Designing an antibody Fv against an archaeal TfoX N-terminal domain-containing protein

How does an antibody grip a surface where small nonpolar side chains lie among charged ones? That is the problem at this largely helical site on an archaeal TfoX N-terminal domain-containing protein. Covering nonpolar atoms is favorable, but a charge stripped of water generally needs a partner. Every structure and binding verdict here is computed, not measured.

Target sequence: MEWKKALAELVELLAQRMKKVDCQFREMFGYPAYFINGNMFTGVHAEDIFLRLSTSDIQKIMKTHSQVTPFEPMPGRAMSGYVVIPKTVHMNDKAFAEWLGRSIEYVSSLPPKQKKR

Starting Fv: VH: DVQLQESGPSLVKPSQTLSLTCSVTGDSIKNKVWSWIRKFPGNRLEYMGFVYFDGSTYYNPSLKSRISITRDTSKNQYYLDLNSVTTEDTATYYCANGSQEYWGQGTLVTVSA VL: DIVLTQSPATLSVTPGNSVSLSCRASQSVDNYLHWYQQKSHESPRLLIKYISERESGIPSRFSGSGSGTDFTLSINSVETEDFGMYFCQQDVQSPDTFGGGTKLEIK

Structure prediction before any mutation:
């Protein structure tokens, strides 16, 4: 497994979007990640923005945006409920805001997770 | 079922501020994108702007500093203020969600002395 | 601003015949191209999103195609309820813009 530094422009993009969102930031293995009630929903992993969505919204985003792929932080091992958001989506501020909003709403509906130290 | 409804005056005098309300039912406006669009006489549509899920806004440069879009999530409403109107602002005003799947019925605003 | 040019401005058709409406963008809009119908005294109605994705409840006689800068809305076997205005819209970059519209009318 090869570690890669998180792409600075994506880190800044997400930080700006999360500024007014009631969420918690953590660095996960050197990568920024955002949580609502202990549930991760977005972050930057190397050169990718990842996003957690409901099953139905994953089907919708993959149908609408062909470059959306499953999130595989470990090669060959997809992380259930997560997708990679391509440049054609996150460079479109309105489109990205819509998908971010759906993710926030979905994850806010999930049971809280307790932190373990 | 998401429903949007515009409300506000149908007649505004030149130089005044046009103020409209969009009331949304069937969904929360929090964490979503909401838009204002207008249709001029002669069937020309103009996208006016939108409010982001975090309350920040984007405005069409053609409207520059005249436009303000705000929201009140506790009332599930968002608003349009258009300052210093002229007769050229006479149009039917629509509120719509960000993907424009849902539109209000539209409200005709006439700007006349 | 990205200019969307729709042609023809008016299209006269006998019910039962098929038509194609054109939308040309002044620069690439990727797949961020959408089509709306607006009948007299009604709000716009989303027909097709992202070039070819039919919105829920839209009859299968409506279809969209194209890429880059050239897009087409096709209506197979026009019905009497289809008459009205048709607009294309891009939202690849701000500001969003609409085409000037095509009026579909009975011949």
């Amino acid at each position: 497994m090869e570690w890669k530094k998180a792409l600075a422009e994506l880190v800044e993009l997400l930080a700006q979007r999360m500024k007014k969102v009631d969420c918690q930031f953590r660095e996960m293995f050197g990568y920024p990640a955002y949580f609502i009630n202990g549930n991760m929903f977005t972050g930057v992993h190397a050169e990718d923005i990842f996003l957690r969505l409901s099953t139905s919204d994953i089907q919708k985003i993959m149908k609408t945006h062909s470059q959306v792929t499953p999130f595989e932080p470990m090669p060959g091992r997809a992380m259930s409920g997560y997708v990679v958001i391509p440049k054609t989506v996150h460079m479109n501020d309105k489109a990205f805001a819509e998908w971010l909003g759906r993710s926030i709403e979905y994850v806010s509906s999930l049971p809280p997770k307790q932190k373990k130290r | 079922d998401v429903q949007l409804q515009e409300s506000g005056p149908s007649l505004v005098k030149p130089s005044q501020t046009l103020s409209l309300t969009c009331s949304v039912t069937g969904d929360s406006i929090k964490n979503k994108v909401w838009s204002w669009i207008r249709k001029f006489p002669g069937n020309r549509l103009e996208y006016m702007g939108f409010v982001y899920f975090d309350g920040s806004t984007y405005y069409n440069p053609s409207l520059k500093s005249r436009i303000s879009i705000t929201r009140d999530t506790s009332k599930n409403q968002y608003y349009l203020d258009l300052n210093s109107v002229t007769t050229e602002d006479t149009a039917t005003y629509y509120c719509a969600n960000g993907s424009q799947e849902y539109w209000g019925q539209g409200t005709l605003v006439t700007v006349s002395a | 601003d990205i200019v969307l040019t729709q042609s023809p401005a008016t299209l006269s058709v006998t019910p039962g015949n098929s038509v194609s409406l054109s939308c040309r963008a002044s620069q690439s809009v990727d797949n961020y191209l959408h089509w709306y119908q607006q009948k007299s005294h009604e709000s716009p109605r989303l027909l097709i999103k992202y070039i070819s994705e039919r919105e829920s409840g839209i009859p299968s006689r409506f279809s969209g195609s194209g890429s880059g800068t050239d897009f087409t809305l096709s209506i197979n076997s026009v019905e009497t309820e289809d008459f009205g205005m048709y607009f294309c819209q891009q939202d690849v970059q701000s500001p969003d813009t609409f085409g000037g519209g095509t009026k579909l009318e009975i011949k």

Binder residues are labeled heavy or light and numbered sequentially along each chain, not by an antibody numbering scheme. Each candidate is built from and compared with the template, the best design so far.

What does light Y32→N do? This CDR-L1 tyrosine lies against target H65, N92 and A95 and hydrogen bonds to the backbone of target T88. Computed binding goes down sharply, and the complex cannot be modeled reliably. Asparagine can still form hydrogen bonds, but it probably lacks the reach and broad face of the tyrosine.

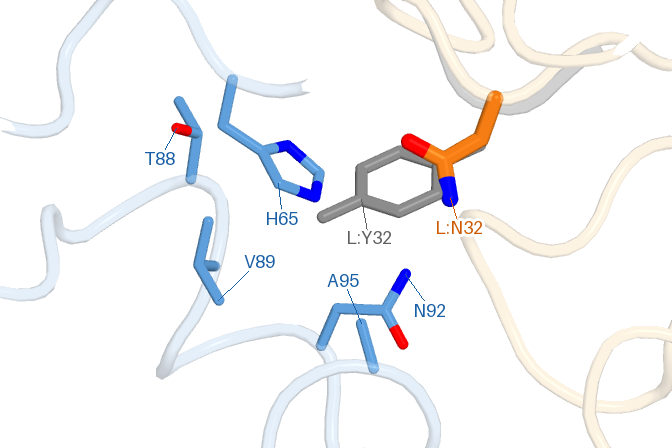
Light Y32→N is overlaid on the template pose near target H65, T88, N92 and A95, with the old side chain gray, the new one orange and the target blue. Here and below, any dashes link polar atoms that lie close in one sampled model; only those that persist from model to model count as bonds in the text.

How does light N31→T fare together with light Y50→F? The asparagine hydrogen bonds to the backbone of target T64, while the tyrosine rests on target T64 and H65. The candidate comes out far behind in the prediction, with no dependable placement. Threonine may be too short for the backbone bond, and phenylalanine lacks the hydroxyl, but their effects cannot be separated.

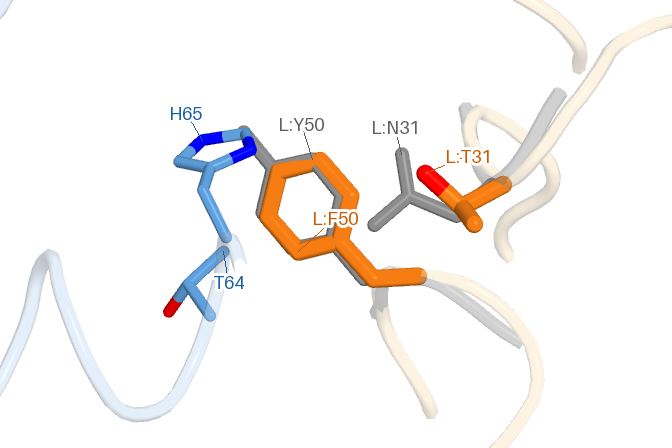
Light Y50→F and light N31→T are overlaid on the template pose beside target T64 and H65.

What if heavy F53→L is paired with light Y50→L? Heavy F53, in CDR-H2, covers target R17, V21, A97, L100 and I104, and light Y50 meets target T64 and H65. Computed binding goes down steeply, leaving the arrangement uncertain. Leucine is hydrophobic too, but may fill either space less well than a flat ring.

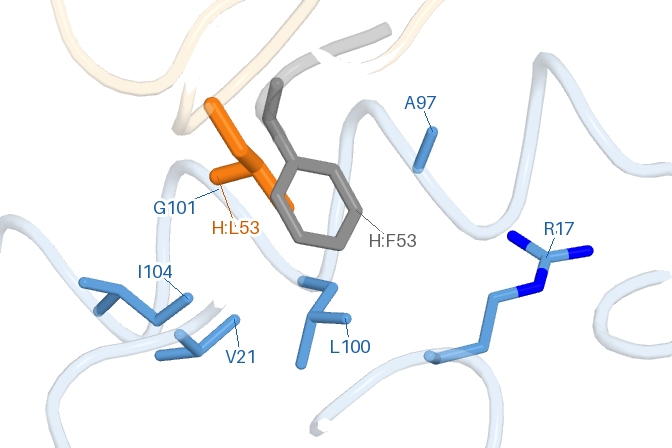
Heavy F53→L is shown with target R17, V21, A97, L100 and I104.

What is the effect of heavy V33→A? This CDR-H1 valine nestles against target K94, A97 and E98. In the prediction the candidate comes out well behind, without a trustworthy docking position. Losing the valine's methyl groups probably leaves a gap against the target helix.

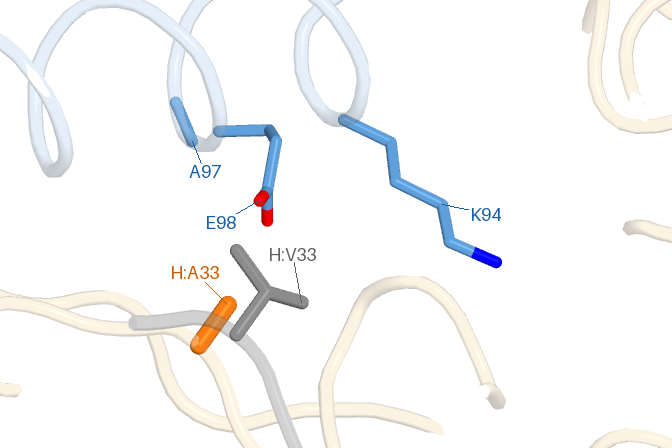
Heavy V33→A is shown with target K94, A97 and E98.

Where do heavy D27→Q and light Y50→G lead? The aspartate sits near the like charge of target E105, and the tyrosine covers target T64 and H65. Computed binding goes far down, and no reliable complex emerges. Glutamine should ease the repulsion, but any benefit may be swamped by removing the tyrosine side chain. Neither mutation can be judged alone.

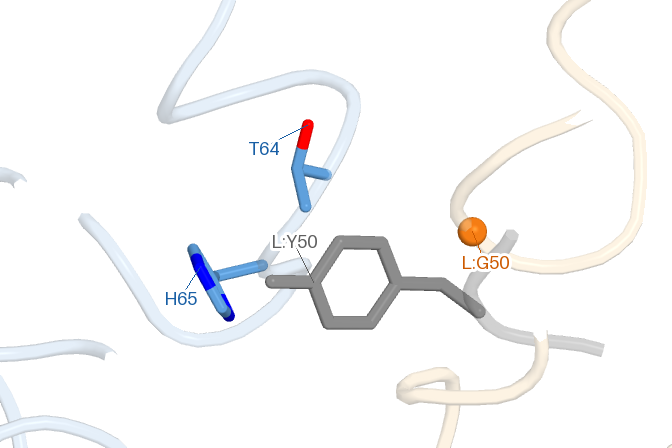
Light Y50→G is shown beside target T64 and H65.

How does heavy F53→E compare? The phenylalanine occupies the mostly nonpolar patch around target V21, A97, L100 and I104, with target R17 alongside. This candidate comes out far behind in the prediction, its position unresolved. Glutamate could in principle pair with the arginine, but trading a ring for a charge among hydrocarbon side chains probably costs much more.

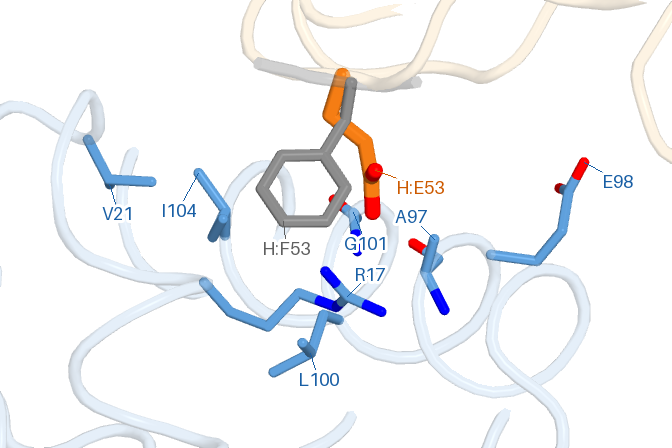
Heavy F53→E is overlaid on the template pose among target R17, V21, A97, L100 and I104.

What follows from heavy G98→L with light Y32→F? The CDR-H3 glycine hydrogen bonds through its backbone to target K94. The tyrosine touches target H65, N92 and A95 and bonds to the target T88 backbone. Computed binding goes down heavily, with no convincing fit. Leucine may crowd the lysine, and phenylalanine cannot make the tyrosine's hydrogen bond. Either could be responsible.

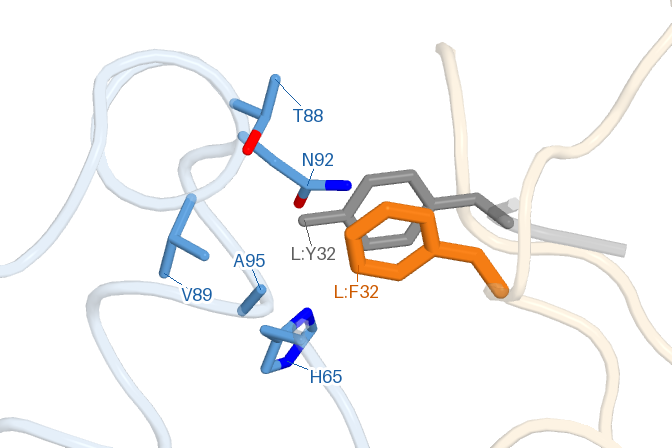
Light Y32→F is shown with target H65, T88, N92 and A95.

What about heavy F50→K alongside heavy Y52→W? The phenylalanine leans on target K94, and the tyrosine on target R17, D93 and A97. The pair comes out a long way behind in the prediction, and the binder's placement is unclear. The new lysine may repel target K94, or the tryptophan may be too bulky.

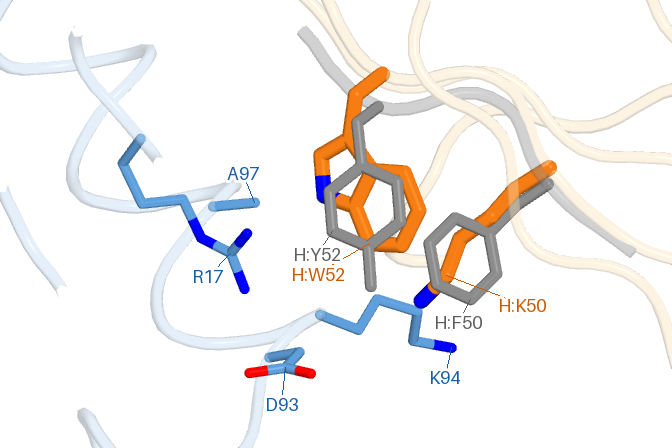
Heavy Y52→W and heavy F50→K are overlaid on the template pose near target R17, D93, K94 and A97.

What does heavy Q100→G do? This CDR-H3 glutamine only grazes target K94. Computed binding goes up, and the candidate becomes the template. The glycine makes no lasting target contact, but heavy Y52 now rests against target K94. Removing a marginal side chain may let the loop or the lysine settle more comfortably, though the contacts do not establish this.

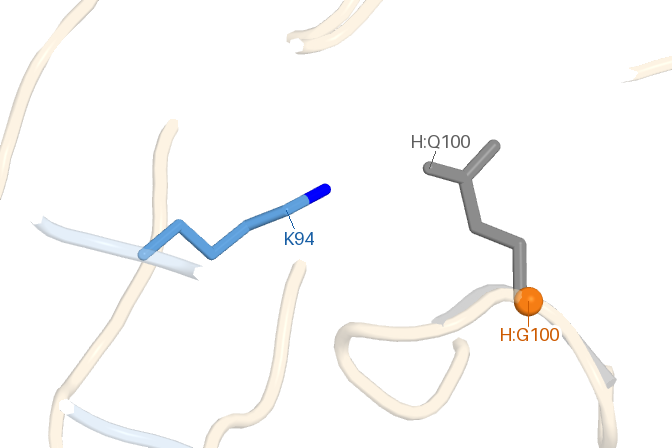
Heavy Q100→G is shown near target K94.

How does heavy N31→R fare? This CDR-H1 asparagine lies against target G101 and I104. The candidate comes out far behind the new template in the prediction, and no credible pose is found. Although target E105 is nearby, a long, charged side chain probably suits the nonpolar surface poorly.

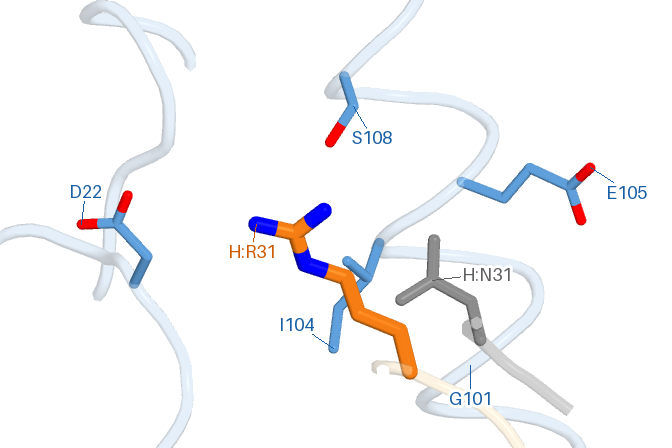
Heavy N31→R is shown near target G101, I104 and E105.

What happens with heavy N31→T and light E53→D? The asparagine touches target G101 and I104, while the CDR-L2 glutamate contacts and hydrogen bonds to target T64. Computed binding goes down. The threonine meets only target I104. The aspartate touches target K63 and T64 and forms a salt bridge with K63, but the hydrogen bond is gone. The new charge pair apparently does not offset the combined losses.

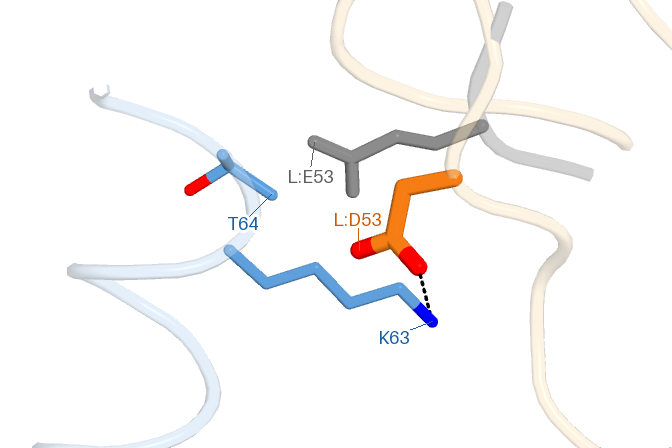
Light E53→D is shown beside target K63 and T64.

What is the result of light N31→W? The asparagine supplies a hydrogen bond to the target T64 backbone. In the prediction, this candidate comes out behind. Tryptophan instead bonds to target H65 and lies against target T88, while light E53 loses its packing against target T64. The new contacts seem a poor exchange for the original hold on that threonine.

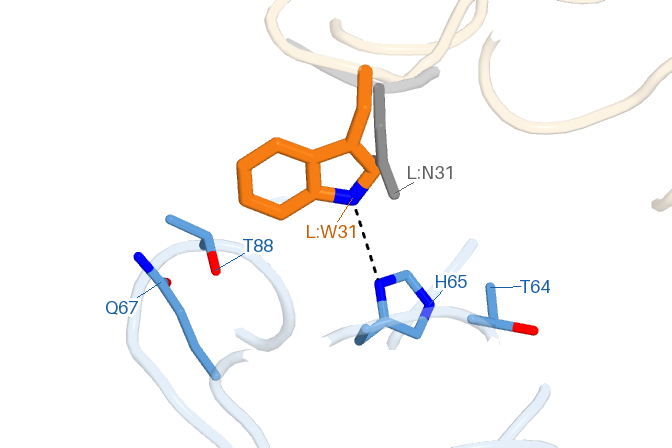
Light N31→W is shown with target T64, H65 and T88.

How do heavy D54→T and light N31→P work together? The aspartate lightly brushes target R17, K20 and V21, and the asparagine bonds to the target T64 backbone. Computed binding goes down sharply. The binder adopts a different pose, with the threonine against target F25 and the proline against target A97. Proline cannot donate a hydrogen bond and may reshape CDR-L1, though the heavy mutation could also contribute.

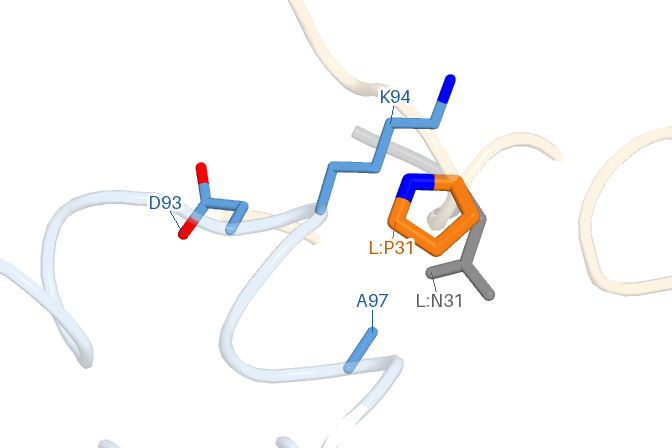
Light N31→P is shown near target D93, K94 and A97, with the old binder overlaid on the new pose.

Where does heavy Y52→R with light V92→T land? In this template the tyrosine touches target K94 and A97, and the CDR-L3 valine's backbone hydrogen bonds to target N92. The candidate comes out well behind in the prediction, with its docking in doubt. Threonine could keep a backbone bond, so placing arginine beside the target lysine is the likelier, though unproven, cause.

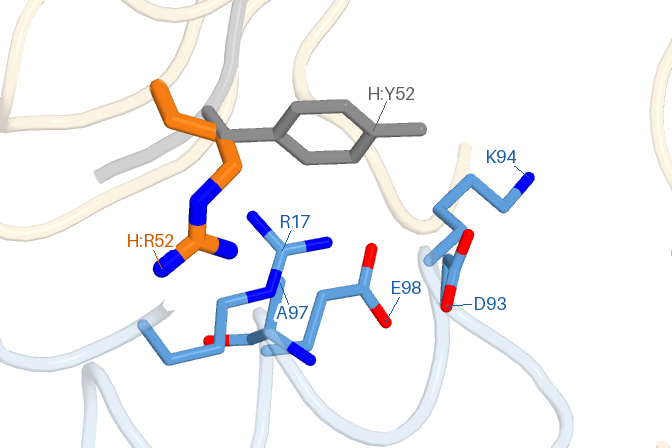
Heavy Y52→R is overlaid on the template pose near target D93, K94, A97 and E98.

What does heavy N31→S change? The asparagine covers target G101 and I104. Computed binding goes down. Serine touches target E105 instead, and heavy Y52 gains a hydrogen bond to target D93. The smaller side chain probably leaves too much of the nonpolar surface uncovered for that bond to compensate.

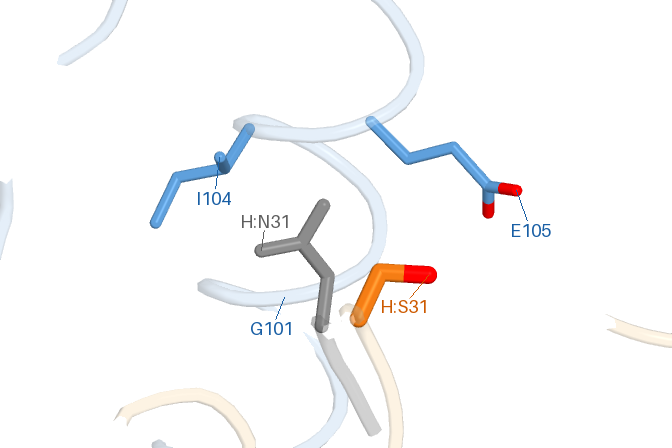
Heavy N31→S is shown with target G101, I104 and E105.

How does heavy S99→Y compare? This CDR-H3 serine hydrogen bonds through its backbone to target E98. The candidate comes out behind in the prediction. Tyrosine lies against target E98 without that bond, and light E53 loses its packing against target T64. The bulky ring may nudge the binder out of position.

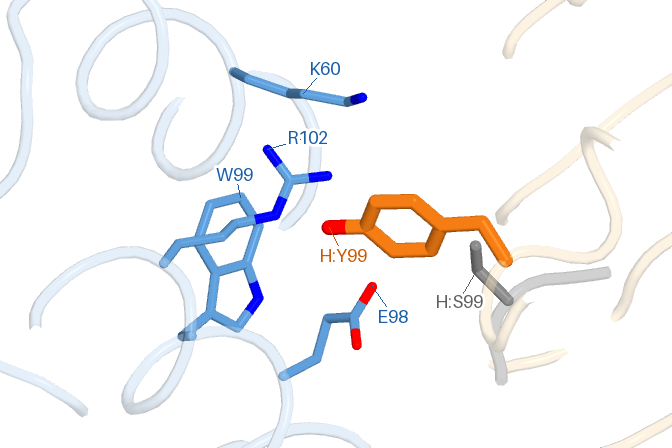
Heavy S99→Y is shown near target K60, E98, W99 and R102.

What comes of heavy N31→F with heavy T57→A? The asparagine rests on target G101 and I104, while the CDR-H2 threonine has no persistent target contact. Computed binding goes up, and both mutations enter the template. Phenylalanine spans target G101, I104 and E105, and the alanine stays clear of the target. An uncharged ring plausibly covers the surface opened by the target's glycine better than arginine, threonine or serine. Still, neither mutation is tested alone, so the gain belongs to the pair.

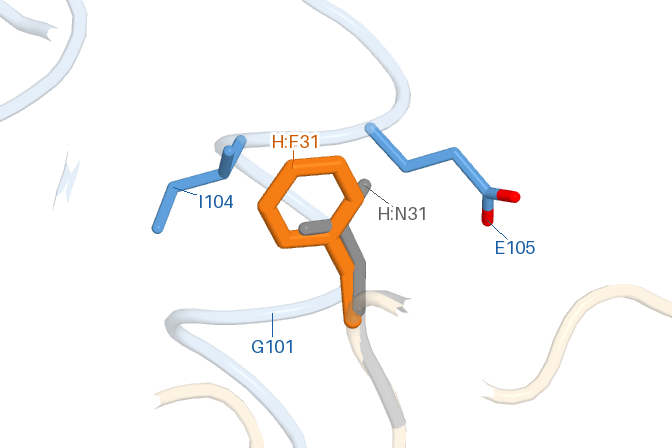
Heavy N31→F is shown with target G101, I104 and E105.

What if light Y32→G accompanies light E53→K? The tyrosine contacts target H65, N92 and A95 and bonds to the target T88 backbone. The glutamate touches target K63 and bonds to target T64. This candidate comes out far behind in the prediction. Glycine makes no lasting contact, and lysine only skims target K63 and T64. Light N31 loses its bond to target T64, and light D91 its packing and salt bridge with target K94. New hydrogen bonds join heavy Y47 to target K94, the heavy G98 backbone to target E98, and light D91 to target N92. The missing ring and reversed charge probably unseat the light chain together.

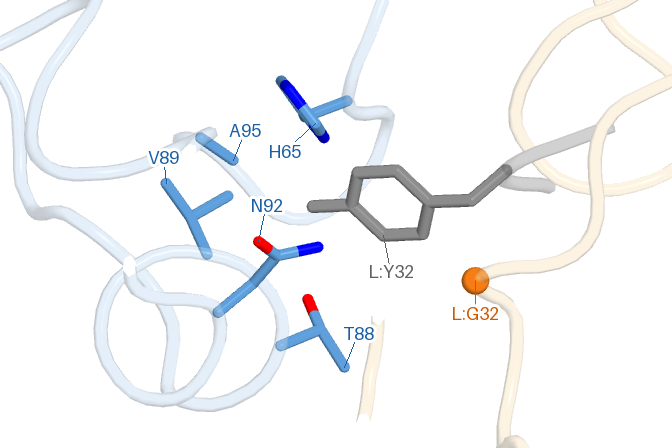
Light Y32→G is shown with target H65, T88, N92 and A95.

The best design overall carries heavy Q100→G, heavy N31→F and heavy T57→A, with the light chain unchanged. It comes out far ahead of the starting Fv in the prediction, and its interface is modeled with confidence.

Final Fv: VH: DVQLQESGPSLVKPSQTLSLTCSVTGDSIKFKVWSWIRKFPGNRLEYMGFVYFDGSAYYNPSLKSRISITRDTSKNQYYLDLNSVTTEDTATYYCANGSGEYWGQGTLVTVSA VL: DIVLTQSPATLSVTPGNSVSLSCRASQSVDNYLHWYQQKSHESPRLLIKYISERESGIPSRFSGSGSGTDFTLSINSVETEDFGMYFCQQDVQSPDTFGGGTKLEIK

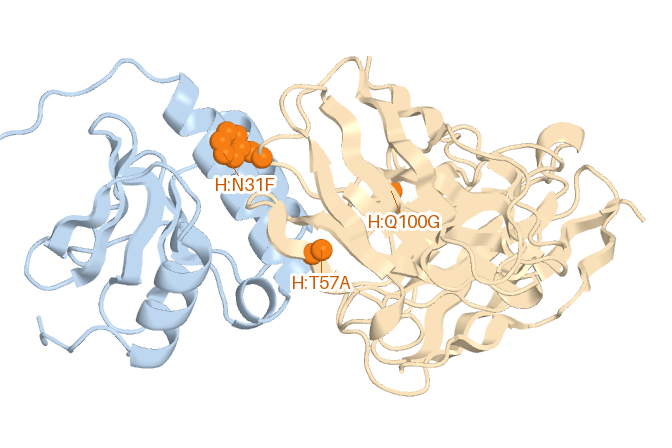
The final complex is shown with the target pale blue, the binder pale orange and the changed side chains as orange spheres.

What does this target want from a binder? The predictions favor nonpolar cover along its helices: an aromatic ring at heavy 53 over target V21, A97, L100, G101 and I104, valine at heavy 33, and probably phenylalanine at heavy 31. Around target K94, they favor keeping the rings of heavy F50 and Y52, salt bridges from light D91 and D96, and the backbone bond from heavy G98, with glycine at heavy 100. Nearby, heavy S99 bonds to target E98 and heavy K32 pairs with target E105.

On the light chain, the predictions favor tyrosine at 32 for both its ring and its bond to the target T88 backbone, and asparagine at 31 for the target T64 backbone. Light Y50 and E53 also look worth keeping, although they are only ever changed alongside other residues. The changes to avoid are charges on the nonpolar patch, smaller side chains at snug contacts, bulk that displaces backbone hydrogen bonds and, probably, positive charges next to the target's lysines.